# Side-chain swaps in a minibinder against a Dietzia DUF3558 protein

The target was a DUF3558 family protein from Dietzia.

Target sequence: MAAGVVLSGCASTDGGEDTSTTTSPAAAEKPGNPWDLPIEQRPALFDPCAEIPIEAIEEGVGKAVQPIESLTRHEPGTLMSCGWKSPEVHFSALSTWKAREEYLADRAFVVRDREYRKSGRTSLRLVEKGDTLGGTCLQLFFTSAGTVWLRLDSTDGLGRFKGKELVNACDALDAATESVLPFVPKGDFK

Starting binder sequence: MSEKIILKYPKEFVEKYGKYKDDFLSGNFSPSTVDKDAYYFFQLLRFGFSPKELKLFKKLLKKQ

Predicted complex (target, then binder):
């Protein structure tokens, strides 16, 4: 069957269907957009405490970090998060199935860049409304395993970070995330 | 799943952060107006809950 019908026979089913004997060669196709599924049918959320090695955190924000217990949550299907502190910064990661539009509509955030590009990834860059010193910065990735939030907070004004005087937390967040981004799930879902 | 979280989190809020209830409900809170742990917990709620879940959570808090 070398005709164009071979294409139809090999690519006969798409979009979230797991299996079929003849019309759905699902093994050759990627799953559809998980954001189109009911939450209970979506893939497991990324677990930052389990999936980001401590060495990556230490390379990003400094050695001998301590956990931030109030930022450490394990609520499968709803909210997974982890927080780490150094003397200079607090760094955290969170995943949830909350959609891009919900963050864009939240007046607590100010959009710095809708499509911030770093290390081959595209993200939504946010800061907090009223943060006049620029002490907090967020980067949100809308991935195959949820929205992944990477956040940095300076601990006492802007101060210094990794031997440099900070102008704002977003510069520190860029530096801190270089070693972490390889462990963040793929995707840039809209 | 969401029902379990909605029951657990109001209880934790009241026990640990109840003095900041009005700050949370009004949305007028910062690291300078509430302690750092409360601030982080409030941010997790805002970031992690869907709008429907957050509305329900706030309703439950108002009935406390």
């Amino acid at each position: 069957m070398a005709a164009g019908v071979v294409l139809s026979g090999c690519a006969s089913t798409d979009g979230g269907e797991d299996t079929s004997t003849t019309t759905s060669p699902a093994a050759a196709e990627k799953p559809g957009n998980p954001w189109d599924l009911p939450i209970e049918q979506r893939p497991a959320l990324f677990d930052p405490c389990a999936e980001i090695p401590i060495e990556a955190i230490e390379e990003g924000v400094g050695k001998a970090v301590q956990p931030i217990e109030s930022l450490t949550r394990h609520e499968p299907g709803t909210l997974m998060s982890c927080g780490w502190k150094s003397p200079e910064v607090h760094f955290s990661a969170l995943s949830t199935w909350k959609a891009r539009e919900e963050y864009l509509a939240d007046r607590a955030f100010v959009v710095r860049d809708r499509e911030y590009r770093k290390s081959g990834r595209t993200s939504l860059r946010l800061v907090e409304k009223g943060d006049t010193l620029g002490g907090t910065c967020l980067q949100l990735f809308f991935t195959s395993a949820g929205t992944v939030w990477l956040r940095l907070d300076s601990t006492d004004g802007l101060g210094r970070f990794k031997g440099k005087e900070l102008v704002n937390a977003c510069d520190a967040l860029d530096a801190a995330t270089e070693s972490v981004l390889p462990f963040v799930p793929k995707g840039d879902f809209k | 799943m969401s029902e379990k979280i909605i029951l657990k989190y109001p209880k934790e809020f009241v026990e640990k952060y109840g003095k900041y209830k009005d700050d949370f409900l009004s949305g007028n809170f910062s690291p300078s107006t509430v302690d750092k742990d409360a601030y982080y917990f409030f941010q997790l709620l805002r970031f992690g809950f869907s709008p429907k879940e957050l509305k329900l959570f706030k309703k439950l808090l108002k009935k406390q």

All structures and outcomes described here came from computational predictions, and none was measured.

## Round 1: Tyr40Phe/Arg46Gly

Next to the parent, here the starting design, Tyr40Phe/Arg46Gly was predicted to bind far worse. In the parent's third helix, Tyr40 had rested against target Ile68, Leu71 and His90 and hydrogen-bonded to that histidine. Binder Arg46 had touched target Ala108 and made a backbone hydrogen bond with target Lys98. The variant could not be placed reliably, so either the missing hydroxyl or a helix loosened by glycine may have been responsible.

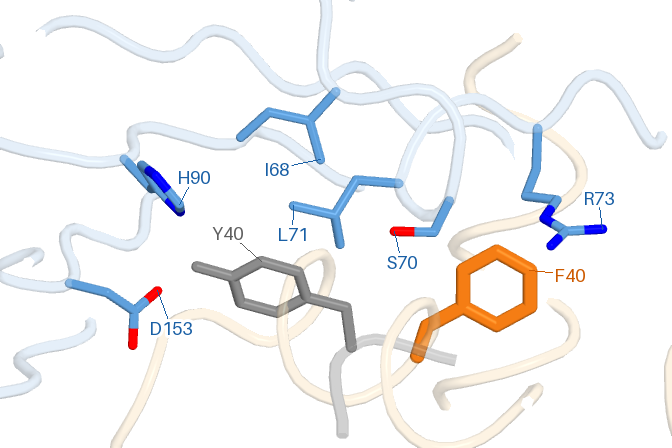
Tyr40Phe laid onto the parent's pose, with the old side chain gray, the new one orange and target Ile68, Ser70, Leu71, Arg73, His90 and Asp153 blue. Dashes in these pictures mark polar contacts in a single prediction; the discussion ignores those that don't recur across predictions.

## Round 2: Phe49Tyr

The Phe49Tyr variant was expected to show much weaker binding than the parent. Phe49, in a binder loop, had made a backbone hydrogen bond with target Lys98. Adding just a hydroxyl left no dependable pose, which that contact did not explain.

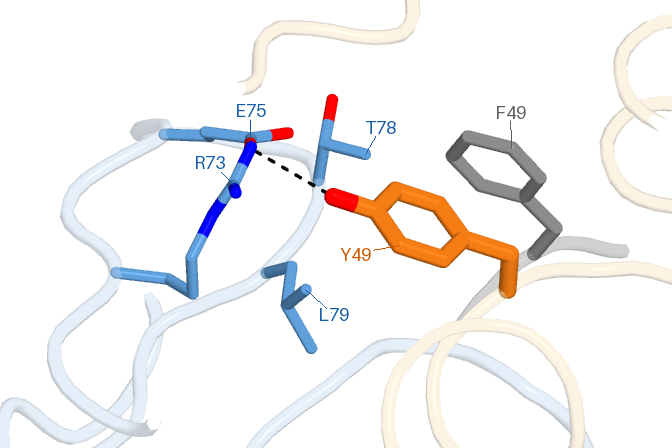
Phe49Tyr with target Arg73, Glu75, Thr78 and Leu79.

## Round 3: Tyr17Arg/Phe49Tyr

Within the binder, Tyr17Arg/Phe49Tyr sharply decreased predicted affinity. Tyr17, in the binder's first helix, had only grazed target Ser70. The complex was again uncertain, as with Phe49Tyr alone, so the arginine offered no evident rescue.

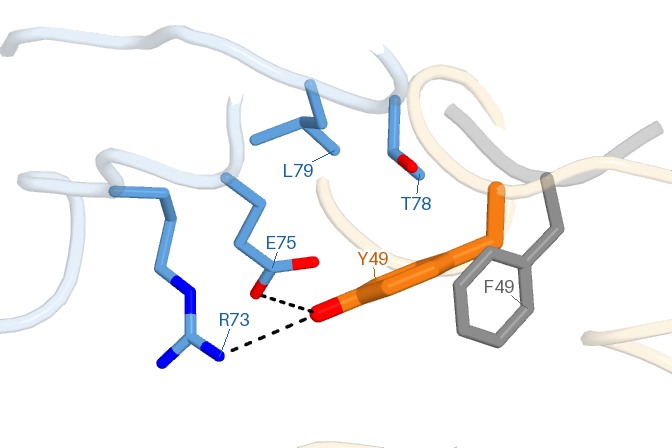
The Phe49Tyr swap beside target Arg73, Glu75, Thr78 and Leu79.

## Round 4: Lys36Leu/Gly48His

Lys36Leu/Gly48His, both in the binder's third helix, strengthened predicted binding, and the variant became the parent. Lys36 had lacked a stable partner, whereas Leu36 leaned on target His90. Gly48 had made a backbone hydrogen bond with target Thr96; His48 instead made one with target Lys98 and packed against target Leu79.

Elsewhere, binder Asp37 gained hydrogen bonds to the backbone of target Glu69 and Ser70, and binder Tyr40 bonded to target Asp153. Binder Arg46 let go of target Lys98 and Ala108, and binder Phe47 lost its backbone bond with target Tyr103. The added packing and hydrogen bonding plausibly outweighed these losses, though neither swap could be credited alone.

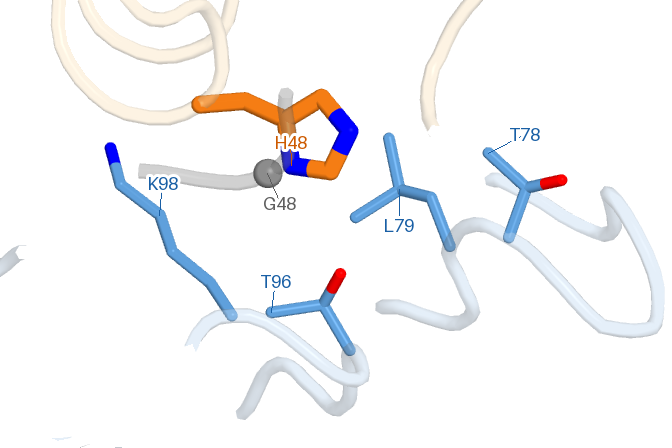
Gly48His with target Thr78, Leu79, Thr96 and Lys98.

## Round 5: Tyr9Trp

Tyr9Trp amounted to a large downgrade in predicted binding. In the binder's first helix, Tyr9 had lain against target Arg73 and Glu75 and hydrogen-bonded to the glutamate. Trp9 kept target Arg73 and reached Leu79 but gave up Glu75, while binder Phe41 lost contact with target Ser70. The bulkier ring probably could not present a donor where the tyrosine hydroxyl had met the carboxylate.

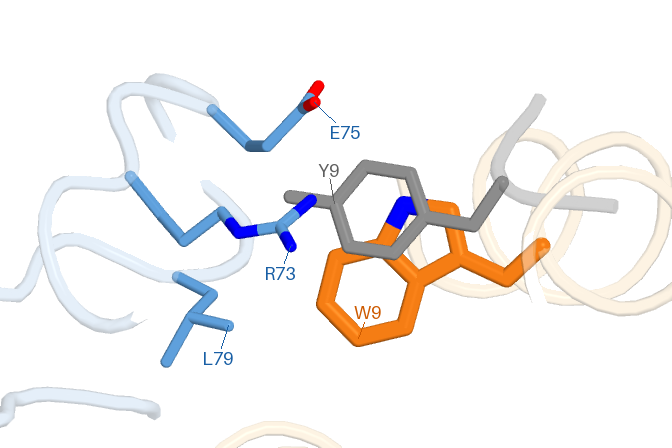
Tyr9Trp with target Arg73, Glu75 and Leu79.

## Round 6: Tyr40Leu

Compared with the parent, Tyr40Leu was modelled as binding worse. Leu40 still packed against target Ile68, Leu71 and His90, but could not hydrogen-bond to His90 or Asp153. Binder Asp37 also lost its bonds to the target backbone, and a new salt bridge from binder Arg46 to target Glu128 did not compensate. This site seemed to favor a polar tip as well as hydrophobic bulk.

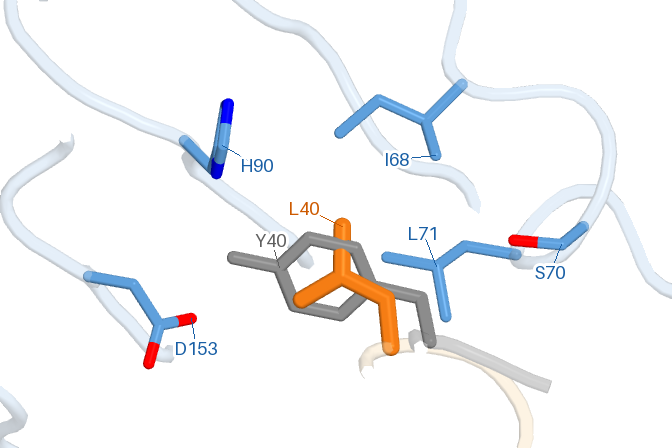
Tyr40Leu with target Ile68, Ser70, Leu71, His90 and Asp153.

## Round 7: Leu44Ile/Phe47Ala

The Leu44Ile/Phe47Ala variant was expected to bind far more weakly than the parent. In the binder's third helix, Ile44 kept the leucine's contacts with target Leu71 and Arg73 but missed Leu79. Phe47 had covered target Ala108, Phe109, Glu128 and Trp149; Ala47 met target Leu94 and Trp149, and its backbone bond moved from target Lys98 to Tyr103. Removing the ring likely left that partly aromatic patch poorly filled, although both swaps may have contributed.

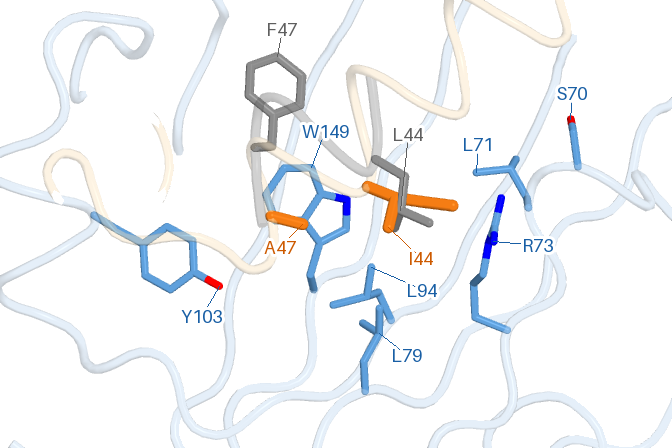
Leu44Ile/Phe47Ala with target Leu71, Arg73, Leu79, Leu94, Tyr103 and Trp149.

## Round 8: Ile5Leu

In the binder's first helix, Ile5Leu increased predicted affinity and was carried forward into the parent. Leu5 retained the isoleucine's packing against target Glu75 and Thr78 and added Leu79. Leucine branches farther from the backbone and generally suits helices better, which may have helped it reach this hydrophobic neighbor.

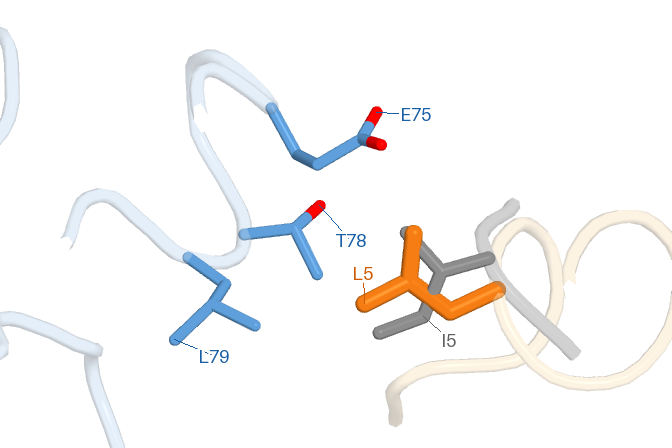
Ile5Leu with target Glu75, Thr78 and Leu79.

## Round 9: His48Pro

His48Pro in the binder greatly weakened predicted binding. His48 had nestled against target Leu79 and Thr96, with a backbone bond to Lys98, and the variant had no trustworthy placement. Proline lacks an amide hydrogen and restricts the backbone, so it may have distorted the end of the third helix besides removing the histidine's packing.

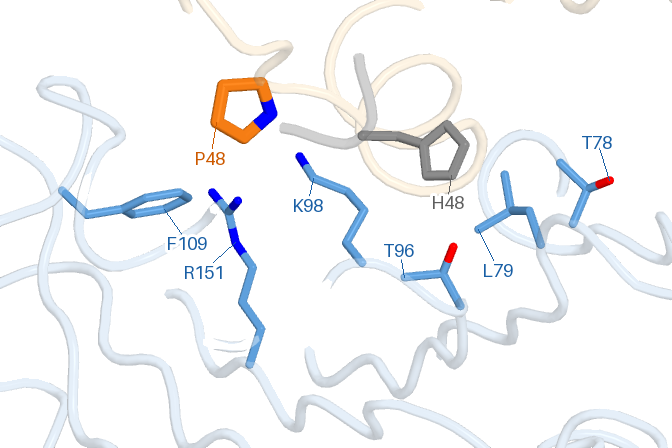
His48Pro laid onto the parent's pose, with target Thr78, Leu79, Thr96, Lys98, Phe109 and Arg151.

## Round 10: Leu44Ile

Next to the parent, Leu44Ile was predicted to bind worse. Leu44 had contacted target Arg73 and Leu79, whereas Ile44 contacted target Leu71 and Arg73. As at binder position 5, leucine reached target Leu79 and isoleucine did not, suggesting that shape mattered even between equally sized hydrophobic residues.

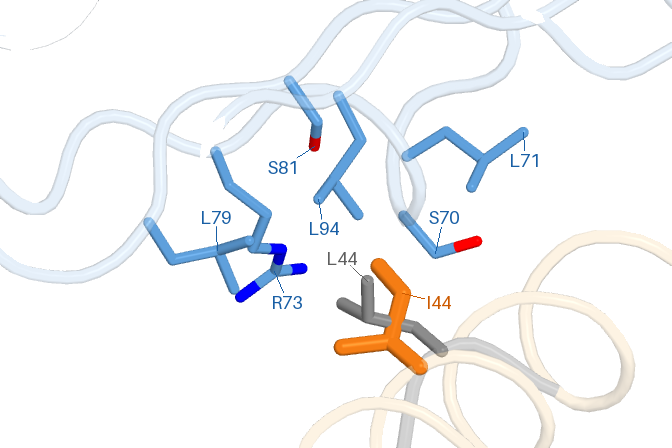
Leu44Ile with target Ser70, Leu71, Arg73, Leu79, Ser81 and Leu94.

## Round 11: Leu44Ile/Phe49Met

Set against the parent, Leu44Ile/Phe49Met bound far worse in the prediction. Ile44 traded target Arg73 and Leu79 for Leu71, and binder Tyr9 also came away from target Arg73. Met49 made a backbone bond with target Lys98, which Phe49 only brushed in this parent. The drop exceeded that of Leu44Ile alone, hinting at a cost of methionine that its own contact did not explain.

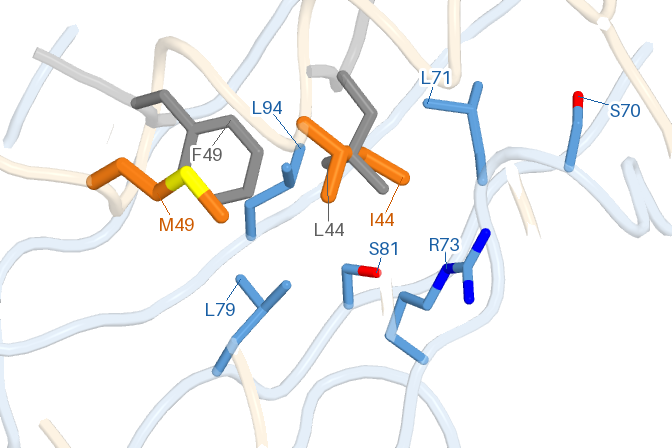
Leu44Ile/Phe49Met with target Ser70, Leu71, Arg73, Leu79, Ser81 and Leu94.

## Round 12: Tyr40Leu/Phe47Ala

For Tyr40Leu/Phe47Ala, the expectation was much weaker binding than the parent's. Leu40 lacked the tyrosine's hydrogen bonds to target His90 and Asp153. Ala47 touched target Leu94 and Trp149, where the ring had lain against target Phe109, Glu128 and Arg151. New hydrogen bonds from binder Tyr39 to target Glu128 and Arg151 apparently could not replace what the aromatic side chains had supplied.

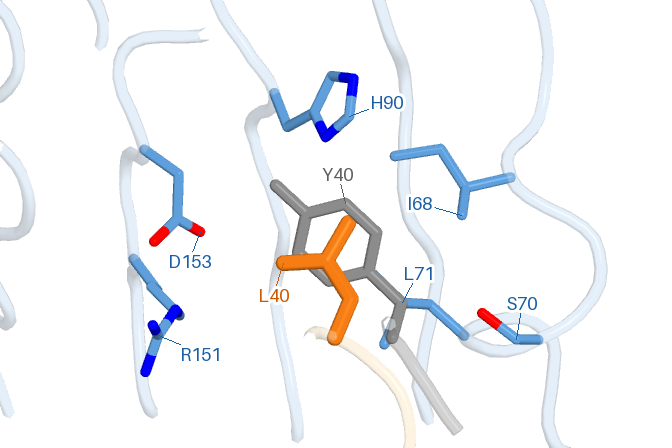
Tyr40Leu with target Ile68, Ser70, Leu71, His90, Arg151 and Asp153.

## Round 13: Tyr9Trp/His48Pro

Within the binder, Tyr9Trp/His48Pro steeply lowered computed affinity. Tyr9 had engaged target Arg73 and Glu75, and His48 had engaged target Leu79, Thr96 and Lys98. Each swap had been costly alone, and as with the earlier proline variant, no reliable complex emerged.

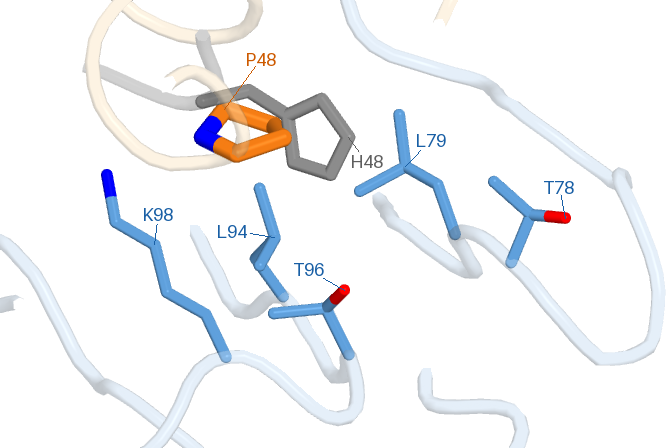
His48Pro with target Thr78, Leu79, Leu94, Thr96 and Lys98.

## Round 14: Tyr40Leu/Leu44Ile

Tyr40Leu/Leu44Ile, on neighboring turns of the binder's third helix, severely weakened modelled binding. Leu40 held target Ile68 and Leu71 but lost His90 and Asp153, while Ile44 left target Arg73 and Leu79 for Leu71. The pair fared worse than either single swap had against its own parent, consistent with their costs accumulating.

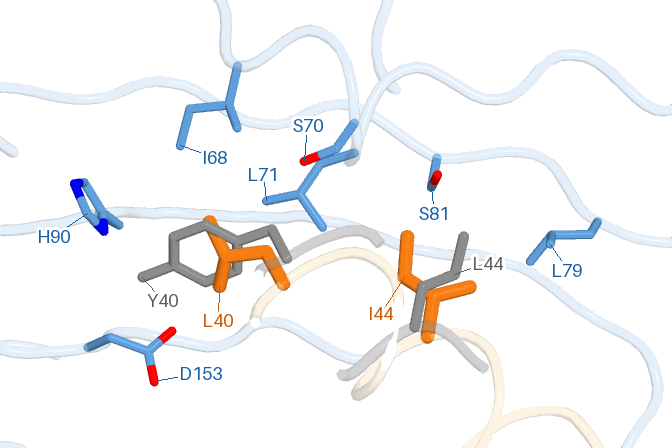
Tyr40Leu/Leu44Ile with target Ile68, Leu71, Leu79, His90 and Asp153.

## Round 15: Asp37Glu

Asp37Glu was a roughly neutral swap for predicted binding, and the parent was retained. Glu37 preserved the hydrogen bonds to target Ser70 and to the backbone of target Glu69 and Ser70. It added packing against target Ile68 and Glu69 and avoided the aspartate's close approach to the latter's negative charge. Binder Phe41, however, lost its backbone bond with target Ser70, so gains and losses may have cancelled.

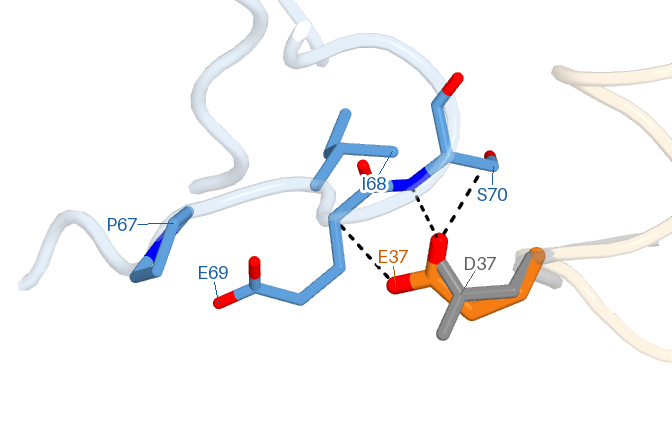
Asp37Glu with target Pro67, Ile68, Glu69 and Ser70.

## Round 16: Phe41Asn

Relative to the parent, Phe41Asn was predicted to bind far worse. Phe41, in the binder's third helix, had pressed against target Arg73 and made a backbone bond with target Ser70. The variant's position was too uncertain to interpret, but a small polar amide was presumably a poor substitute for a flat ring beside the arginine.

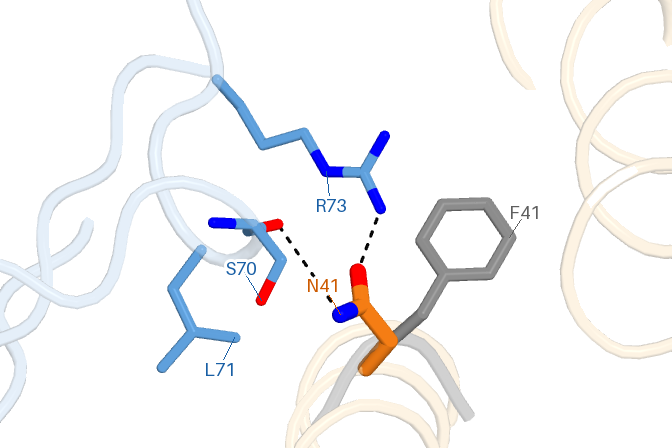
Phe41Asn with target Ser70, Leu71 and Arg73.

## Round 17: Phe41Tyr/Phe49Lys

The Phe41Tyr/Phe49Lys variant was expected to show far weaker binding than the parent. Tyr41 only skimmed the phenylalanine's partners, target Ser70 and Arg73, while Lys49 turned a glancing contact with target Lys98 into a backbone bond. Binder Leu5 lost target Glu75 and Leu79, and binder Lys8 lost its salt bridge to target Glu75. This suggested a shift of the first helix, which either swap could have caused.

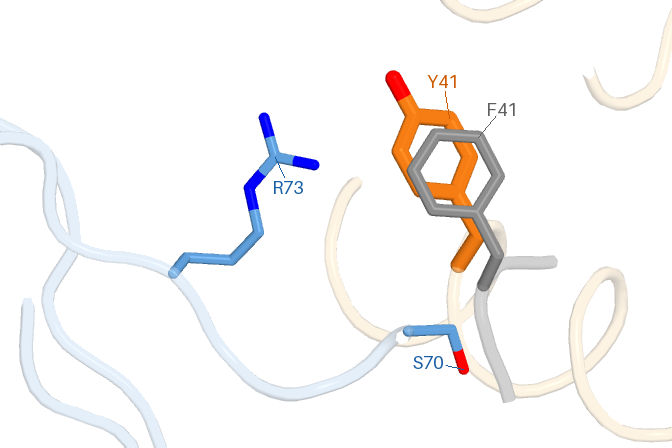
Phe41Tyr with target Ser70 and Arg73.

## Round 18: Asp37Ser/Phe47Asp

Within the binder, Asp37Ser/Phe47Asp greatly decreased predicted affinity. Of the aspartate's network with target Glu69 and Ser70, Ser37 kept only a backbone bond with Ser70. Asp47 touched target Phe109 and Trp149 and formed a salt bridge with Arg151, but put a negative charge near target Glu128, where the ring had packed. Repulsion, the cost of burying a charge and the thinner hydrogen bonding may all have contributed.

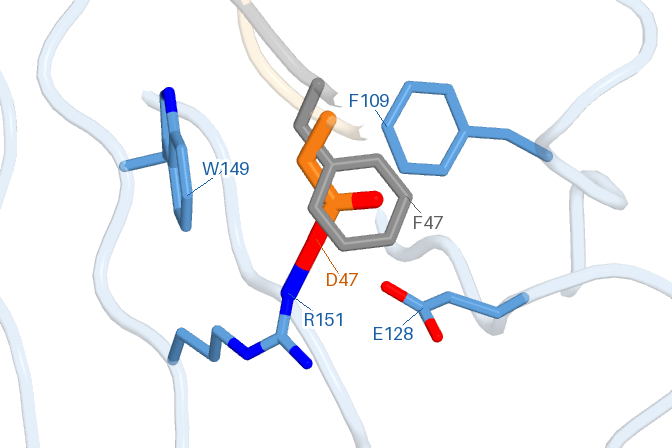
Phe47Asp with target Phe109, Glu128, Trp149 and Arg151.

## The final design

The best design was the round 8 variant, carrying Ile5Leu/Lys36Leu/Gly48His. It was predicted to bind far better than the starting design, with a confidently modelled interface.

Final binder sequence: MSEKLILKYPKEFVEKYGKYKDDFLSGNFSPSTVDLDAYYFFQLLRFHFSPKELKLFKKLLKKQ

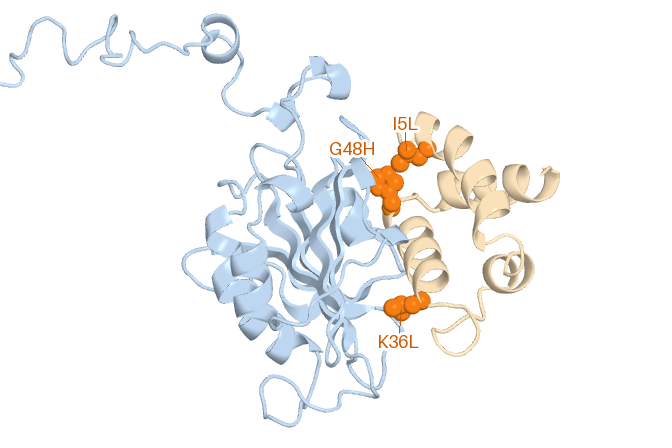
The whole final complex, with the target pale blue, the binder pale orange and the side chains that differ from the start as orange spheres.

## What the predictions favored

The binder's third helix carried most of the interface. The predictions favored tyrosine at 40, combining packing against target Ile68 and Leu71 with hydrogen bonds to His90 and Asp153. They favored phenylalanine at 41, beside target Arg73, and at 47, over target Phe109, Glu128 and Arg151, although 47 was only changed alongside other swaps. Either aspartate or glutamate served at 37, facing the backbone of target Glu69 and Ser70. Binder Leu36 and His48 were favored as a pair, meeting target His90 and Leu79 respectively.

Around target Arg73, Glu75 and Leu79, the preference was for leucine at binder positions 5 and 44 and tyrosine at 9. Binder Lys8 and Glu12 formed salt bridges with target Glu75 and Arg73 respectively, and binder Gln43 hydrogen-bonded to target Glu128, but these positions were never varied.

The binder swaps disfavored on their own were tryptophan at 9, leucine at 40, asparagine at 41, isoleucine at 44, proline at 48 and tyrosine at 49. Variants with a small or acidic residue at 47 also fared poorly. So did every variant that replaced binder Phe49, so the predictions favored keeping it despite its slight contact with the target.